# Editing a minibinder against a Burkholderiaceae GTP cyclohydrolase

The starting design was a three-helix minibinder of 84 residues, modelled with its second helix lying against a GTP cyclohydrolase from Burkholderiaceae.

Target sequence: MLHIVISSYTPRSAELDARMPEHLAFLETYHRAGCFLLSGSKSTCDGGIVIAQTRTREELVEIMERDPLRRLGLLDYEIMGFAPNRRALALTEELFLSKGKMAQVLEHA

Starting binder sequence: SVEEKIAEARKLMKEIIERDKATIKNAKTASTARELADMLQRRFAVDLRPYSSDPEAAKLIDEYQAKLKASQQKIVADKEAAEQ

Backbone model:
């Protein structure tokens, strides 16, 4: 099970801008921990999107509550779980390299 | 008027550029600064879009966006050098 997190910032302000580097460091921490698989800005630049892999939704909520922007009330978010029933072949190869090559090749062949 | 809109856009762009430079300078690593620079470039375009329908304003926006990009590149390069 994967989760999509959709976040929205409060309107532009000096405080939001001053804290943005801390927010990016938070994202990097959880990317390095393997919890966040992909993240980026919405095209409207008023929030972001994260694709997360955690054991439970509750674990993801605990992580998101550690976001400096969230703790300051500068960000709200929603979480939706989804099953990754289809994926690009390149993503399948990356997962195979990290988990066990022969079993995953047979699974996707 | 068009002239008032252009003056407003110029003032806004000057304020954005100084604020964005400070944001990038506050980043702890060059990697974070690069990510912020890319994000803030996209944000500049979004924030100035209301002014971009006038051709003179659009030309001015392009000039200021190039100024922002050059300033960001210098800040990132300085951080990269300091990390070496």
């Amino acid at each position: 099970m994967l989760h999509i997190v959709i976040s929205s910032y409060t309107p532009r302000s000096a405080e939001l801008d001053a804290r943005m580097p801390e927010h990016l460091a938070f994202l990097e921490t959880y990317h390095r921990a393997g919890c966040f698989l992909l993240s980026g800005s919405k095209s409207t630049c008023d929030g972001g999107i994260v694709i997360a892999q955690t054991r439970t939704r509750e674990e993801l909520v605990e992580i998101m509550e550690r976001d400096p922007l969230r703790r300051l009330g500068l960000l709200d978010y929603e979480i939706m779980g989804f099953a990754p029933n289809r994926r690009a072949l390149a993503l399948t190869e990356e997962l195979f390299l990290s988990k066990g090559k022969m079993a995953q090749v047979l699974e996707h062949a | 008027s068009v002239e008032e809109k252009i003056a407003e856009a110029r003032k806004l762009m000057k304020e954005i550029i100084e604020r964005d430079k400070a944001t990038i300078k506050n980043a702890k690593t060059a990697s974070t600064a690069r990510e912020l620079a890319d994000m803030l470039q996209r944000r500049f375009a979004v924030d100035l879009r209301p002014y971009s329908s006038d051709p003179e304003a659009a030309k001015l926006i392009d000039e200021y966006q190039a100024k922002l990009k050059a300033s960001q590149q210098k800040i990132v390069a300085d951080k990269e050098a300091a990390e070496q």

All structures and outcomes described here came from computation, and none was measured by experiment.

One end of the interface was largely hydrophobic. Binder T32 and E35 rested on target L24, binder L36 sat against target M20, P21 and L24, and binder M39 also met target M20. The other end was charged. Binder R43 formed a salt bridge with target D17 while lying against target C45 and the similarly charged R12. Binder V46 touched target C45, and binder D47 formed a salt bridge with target R12. From helix 1, binder D20 placed its negative charge close to that of target D17.

Each variant was made from, and compared with, the best design so far, called the baseline. Edits always refer to binder residues.

## Q72H

Binder Q72, in helix 3, had no persistent contact with the target. The Q72H variant showed essentially unchanged predicted binding. The histidine did not engage the target either, which probably explains why exchanging one polar side chain for another mattered so little. The starting design remained the baseline.

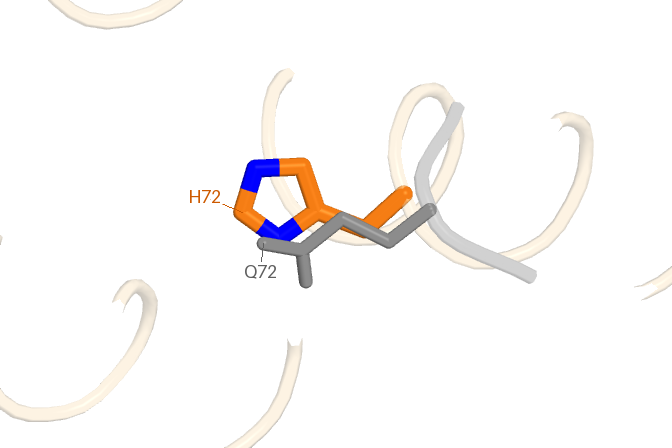
Q72H, with the old side chain in gray and the new one in orange; target residues, blue in close-ups, are too distant to be drawn here. The close-ups each come from a single predicted structure, whose polar contacts are dashed; a bond that most other predictions lack is treated as absent in the text.

## M39I+R43D+D47L

All three edits fell in helix 2, where M39 had touched target M20, and R43 and D47 had formed salt bridges with target D17 and R12, respectively. The prediction for M39I+R43D+D47L: a far worse binder.

The variant could not be placed reliably on the target and was dropped. An aspartate at binder position 43 would be expected to repel target D17, and a leucine at 47 cannot pair with an arginine. Losing both salt bridges was a plausible cause, although no edit was tested alone.

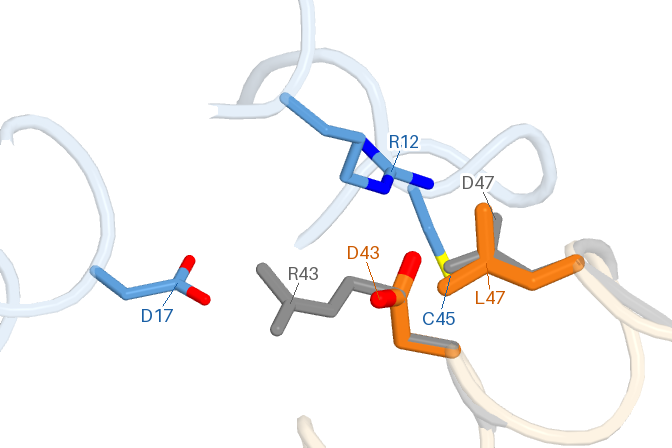
R43D and D47L, overlaid on the baseline's pose, with target R12, D17 and C45.

## A27Y+M39Y+V46L

Binder A27, in the loop after helix 1, had only grazed target P21. In helix 2, M39 had rested on target M20 and V46 on target C45. Predicted binding by the A27Y+M39Y+V46L variant trailed far behind that of the baseline.

No dependable binding arrangement emerged, and the edits were discarded. All three added bulk, so crowding may have prevented a close fit, for example where a rigid ring replaced the flexible methionine.

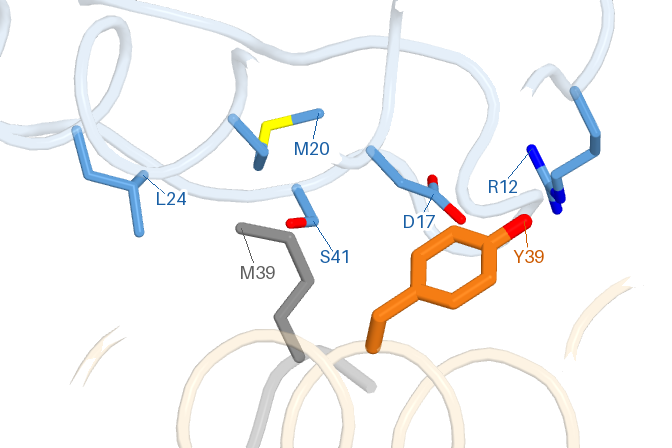
M39Y, overlaid on the baseline's pose, with target R12, D17, M20, L24 and S41.

## K14E

This edit reversed the charge of K14, a helix 1 residue with no lasting target contact. The K14E variant showed greatly reduced binding in the prediction. Its position on the target became uncertain, a result that the contacts did not explain. The baseline stayed as it was.

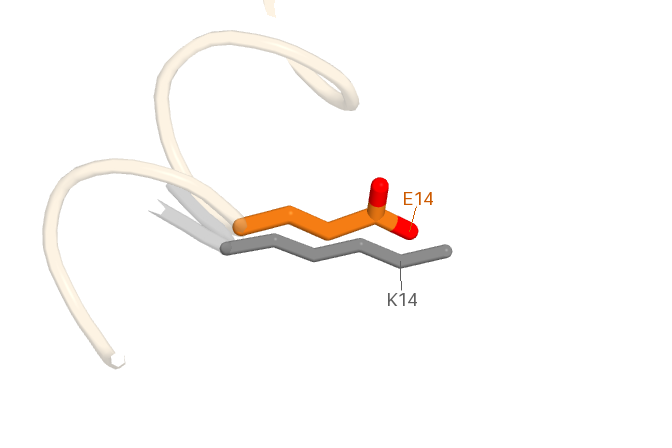
K14E, with no target residue near enough to be drawn.

## R10K+K14E+T32M

Neither R10 nor K14, both in helix 1, had held a contact with the target, while T32 in helix 2 had touched target L24. R10K+K14E+T32M was predicted to be a better binder, and it became the baseline.

Binder K10 and E14 stayed out of the interface, but M32 reached target P21 as well as L24. A longer, nonpolar side chain plausibly covered this hydrophobic patch better than threonine, though T32M was not isolated. The same K14E that had fared so badly alone was carried forward here, so its effect apparently depended on the accompanying edits.

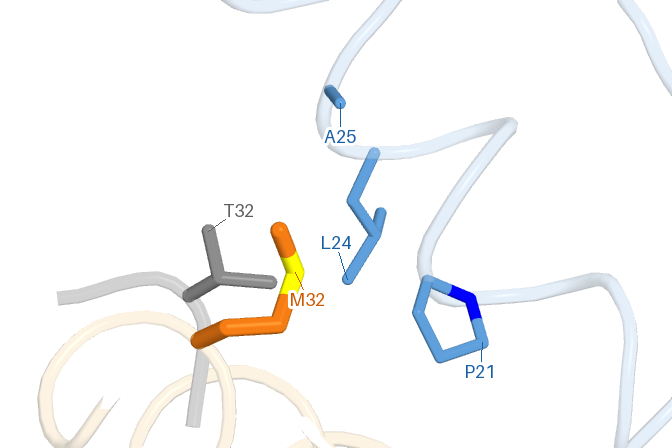
T32M with target P21, L24 and A25.

## D47N+Y64F+A70E

Binder D47 had paired with target R12, whereas Y64 and A70 in helix 3 had no regular target partners. Computed binding by the D47N+Y64F+A70E variant fell far short of the baseline's.

The complex was too uncertain to yield contacts, and the variant was set aside. Asparagine keeps roughly the shape of aspartate but lacks its charge, so the missing salt bridge was a likely contributor. Effects of the helix 3 edits could not be excluded.

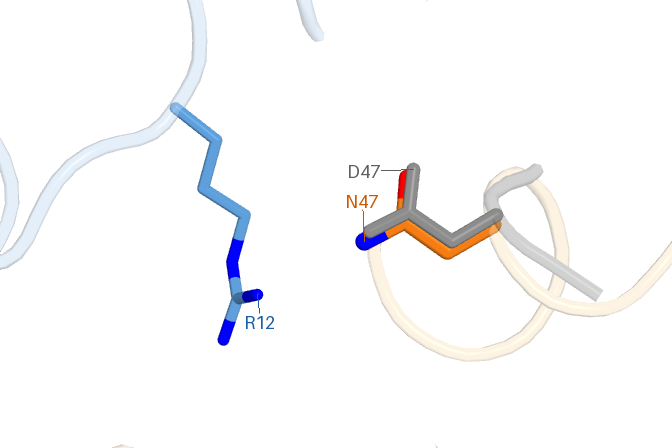
D47N with target R12.

## T23H

Binder T23, in helix 1, had made only glancing contact with target D17. The T23H variant showed sharply reduced predicted binding, and it was not kept. It had no well-defined placement on the target. One possible reason is that the space beside the target helix accommodated a small threonine but not an imidazole ring.

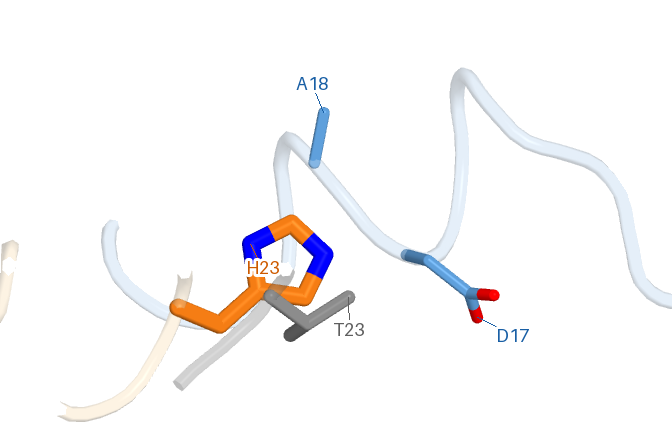
T23H with target D17 and A18.

## I16H+T29S+S71A

These edits changed I16 in helix 1, T29 in the following loop and S71 in helix 3, none of which had consistently touched the target. The prediction for I16H+T29S+S71A: a much worse binder.

The variant found no convincing position, and the baseline was retained. The contacts offered no explanation, although replacing isoleucine with the more polar histidine might have disturbed the binder's own packing.

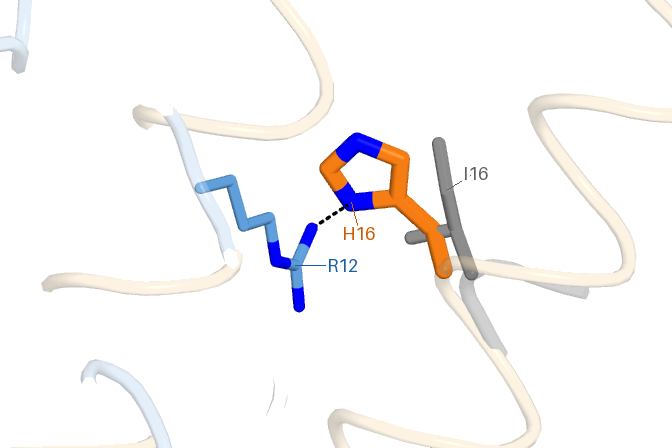
I16H with target R12.

## L36V+M39H+D47E

In helix 2 of the baseline, L36 lay against target M20 and L24, M39 touched target M20, and D47 paired with target R12. Modelled binding by the L36V+M39H+D47E variant lagged far behind that of the baseline.

No trustworthy complex was obtained, and the edits were dropped. A shorter valine and a more polar histidine may have left target M20 poorly covered. Glutamate preserved the charge at binder position 47, but its extra length could have misaligned the salt bridge. These possibilities could not be separated.

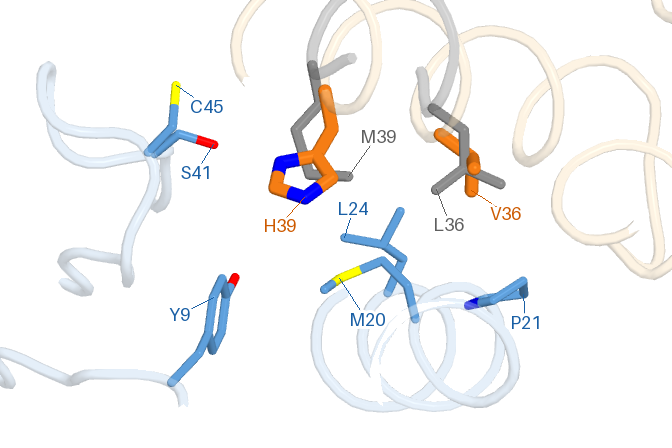
L36V and M39H with target Y9, M20, P21, L24, S41 and C45.

## K79F

Binder K79, near the end of helix 3, had no sustained target contact. The K79F variant showed improved predicted binding and became the baseline. The phenylalanine also stayed out of the interface, so direct contacts did not account for the gain. An indirect effect on the helical bundle was possible.

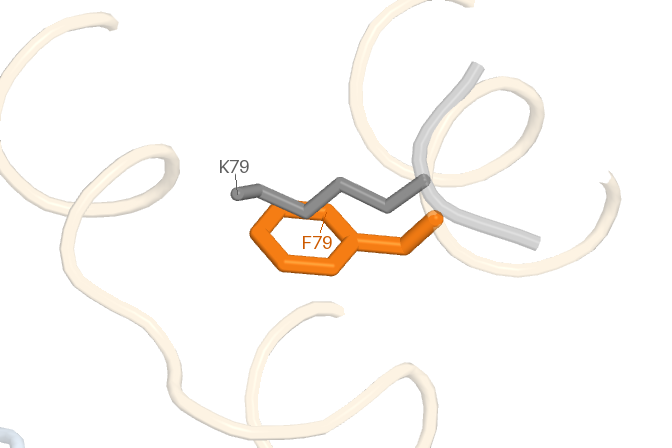
K79F, with no target residue close enough to appear.

## D20T+L40Y+D78E

Binder D20 had sat near the like-charged target D17. Neither L40 in helix 2 nor D78 in helix 3 had maintained a target contact. D20T+L40Y+D78E was computed to be a better binder, and all three edits were carried forward.

Binder T20 formed a hydrogen bond to target R12. Binder Y40 lay against target R12 and D17 and hydrogen-bonded to the latter. Elsewhere, binder T23 gained a hydrogen bond to the backbone of target D17, and binder R19 settled against target A14, though also near the positive charge of target R12. The gain may have come from removing a repelling charge near target D17 while supplying it with a hydrogen-bond donor, but this variant alone could not divide the credit.

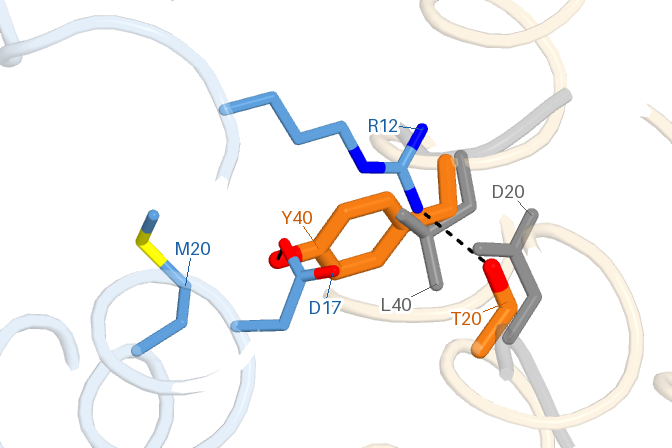
L40Y and D20T with target R12, D17 and M20.

## I16Y

In the new baseline, I16 of helix 1 had come to rest against target R12. Predicted binding by the I16Y variant surpassed that of the baseline, and the edit was adopted.

The tyrosine had no stable target contact. Target R12 also lost its hydrogen bond with binder T20 and its packing with binder Y40, and it no longer lay close to binder R19. Relief of the repulsion between these arginines may have helped, but with favorable contacts lost too, the reason remained unclear.

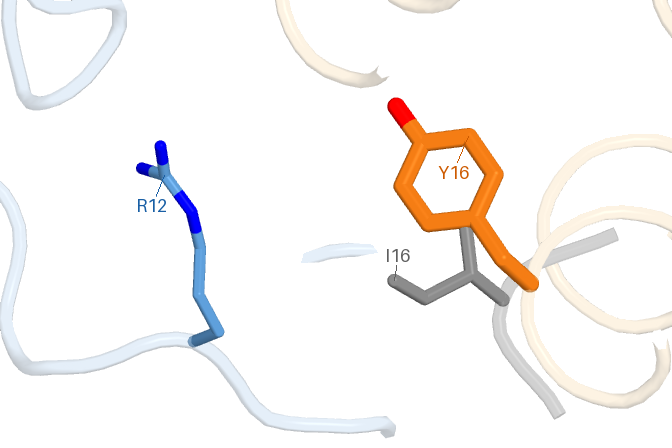
I16Y with target R12.

## Y40L

This edit restored the original leucine in place of binder Y40, which had leaned on target D17 and hydrogen-bonded to it. The Y40L variant showed greatly reduced computed binding, so the tyrosine stayed.

With leucine, the binder no longer took up a reliable position. Leucine has neither the ring's reach nor its hydroxyl, and this single edit suggested that the baseline had come to depend on the tyrosine, even though earlier designs had been placed on the target without it.

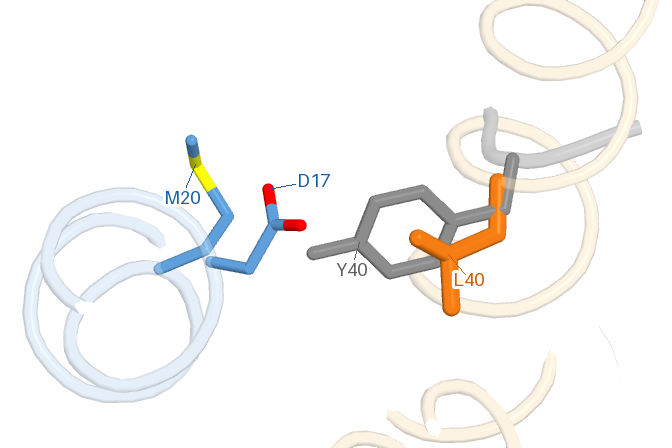
Y40L with target D17 and M20.

## Y40W

Binder Y40, with its hydrogen bond to target D17, was next exchanged for a larger aromatic residue. The prediction for Y40W: a worse binder. The baseline was kept.

Binder W40 packed against target D17 and M20 but made no hydrogen bond to D17, and the bond from binder T23 to that residue's backbone disappeared too. The loss was smaller than with leucine, suggesting that aromatic packing supplied part of tyrosine's benefit and that its hydroxyl and fit added more.

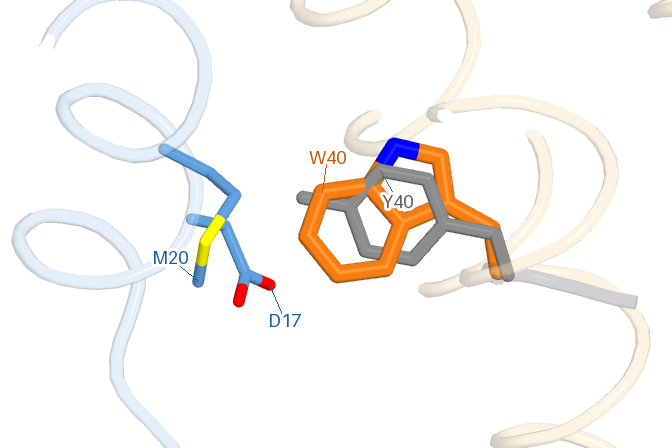
Y40W with target D17 and M20.

## N26D+L36Y+D47S

Binder N26, at the end of helix 1, had brushed target P21. Binder L36 had contacted target M20 and L24, and D47 had paired with target R12. Binding by the N26D+L36Y+D47S variant was predicted to trail the baseline's by a wide margin.

Its placement was unresolved, and it was discarded. Tyrosine may have been too bulky for the leucine's site, serine could not preserve the salt bridge, and aspartate brought charge near a nonpolar proline. Any of these could have contributed.

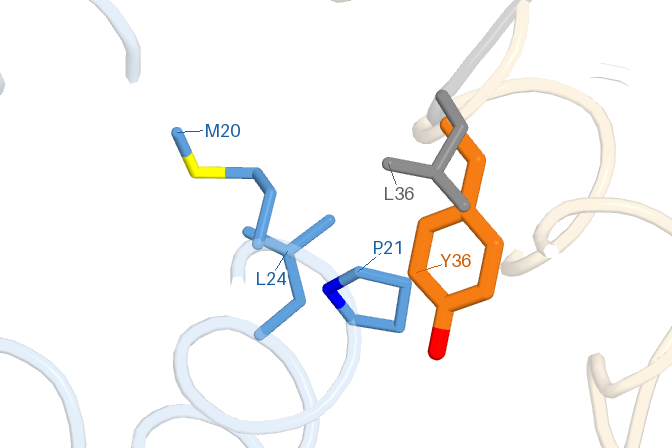
L36Y with target M20, P21 and L24.

## R19M+M32K+L36M

In the baseline, binder R19 lay against target A14 and D17 and formed a salt bridge with D17. Binder M32 covered target P21, L24 and A25, while L36 met target M20 and L24. The R19M+M32K+L36M variant showed much weaker predicted binding and was not adopted.

No clear binding geometry remained. Removing a salt bridge while putting a charged lysine on the hydrophobic patch was a likely cause. The milder L36M substitution could not be judged separately.

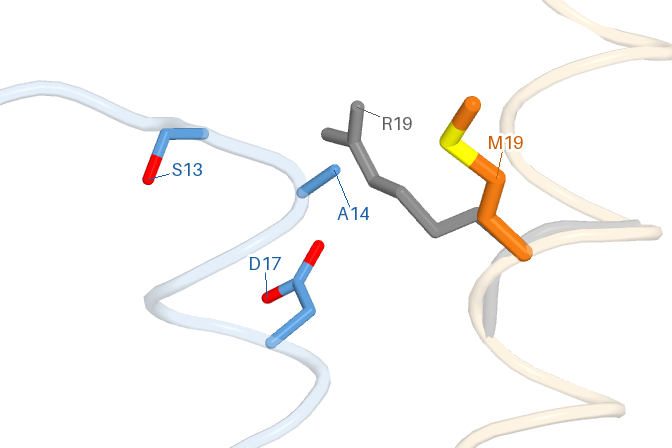
R19M, overlaid on the baseline's pose, with target S13, A14 and D17.

## R10K+K14E+I16Y+D20T+T32M+L40Y+D78E+K79F

The best design overall was the baseline established by I16Y, which carried these eight edits. It was predicted to bind far better than the starting design, and its interface was modelled with confidence.

Final binder sequence: SVEEKIAEAKKLMEEYIERTKATIKNAKTASMARELADMYQRRFAVDLRPYSSDPEAAKLIDEYQAKLKASQQKIVAEFEAAEQ

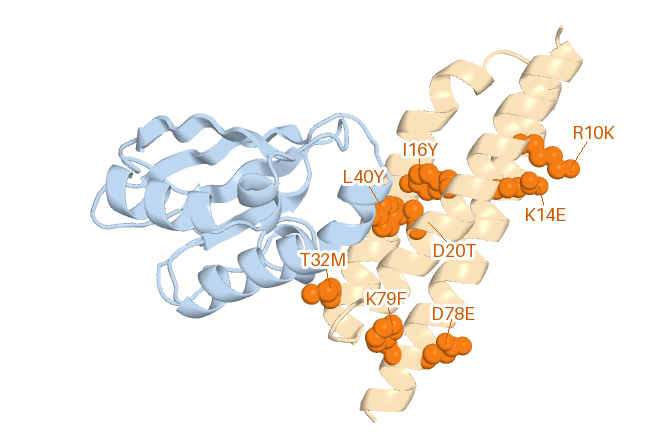
The whole final complex, with the target in pale blue, the binder in pale orange and side chains that differ from the start as orange spheres.

## What this target wants from a binder

The predictions favored surrounding target D17 with positive charges and hydrogen-bond donors: arginines at binder positions 19 and 43, a small threonine at 23 to reach its backbone, and tyrosine at 40. Single edits supported the last two choices, with tyrosine preferred to tryptophan and strongly preferred to leucine, and threonine strongly preferred to histidine. A neutral residue at binder position 20 also belonged to an improved combination.

For the hydrophobic patch of target M20, P21, L24 and A25, the favored design used the nonpolar, nonaromatic binder residues M32, L36 and M39, with E35 alongside target L24. Aspartate at binder position 47 paired with target R12. Every variant that changed binder position 36, 39 or 47 fared far worse, although always with other edits present. Binder Y16 and F79 each improved predicted binding without a lasting target contact.

The predictions argued against histidine at binder position 23 and against giving up the tyrosine at 40. More tentatively, because the evidence came from combined edits, they disfavored acidic side chains near target D17, loss of the salt bridges to target D17 and R12, and bulky rings or charged groups in place of the side chains covering the hydrophobic patch.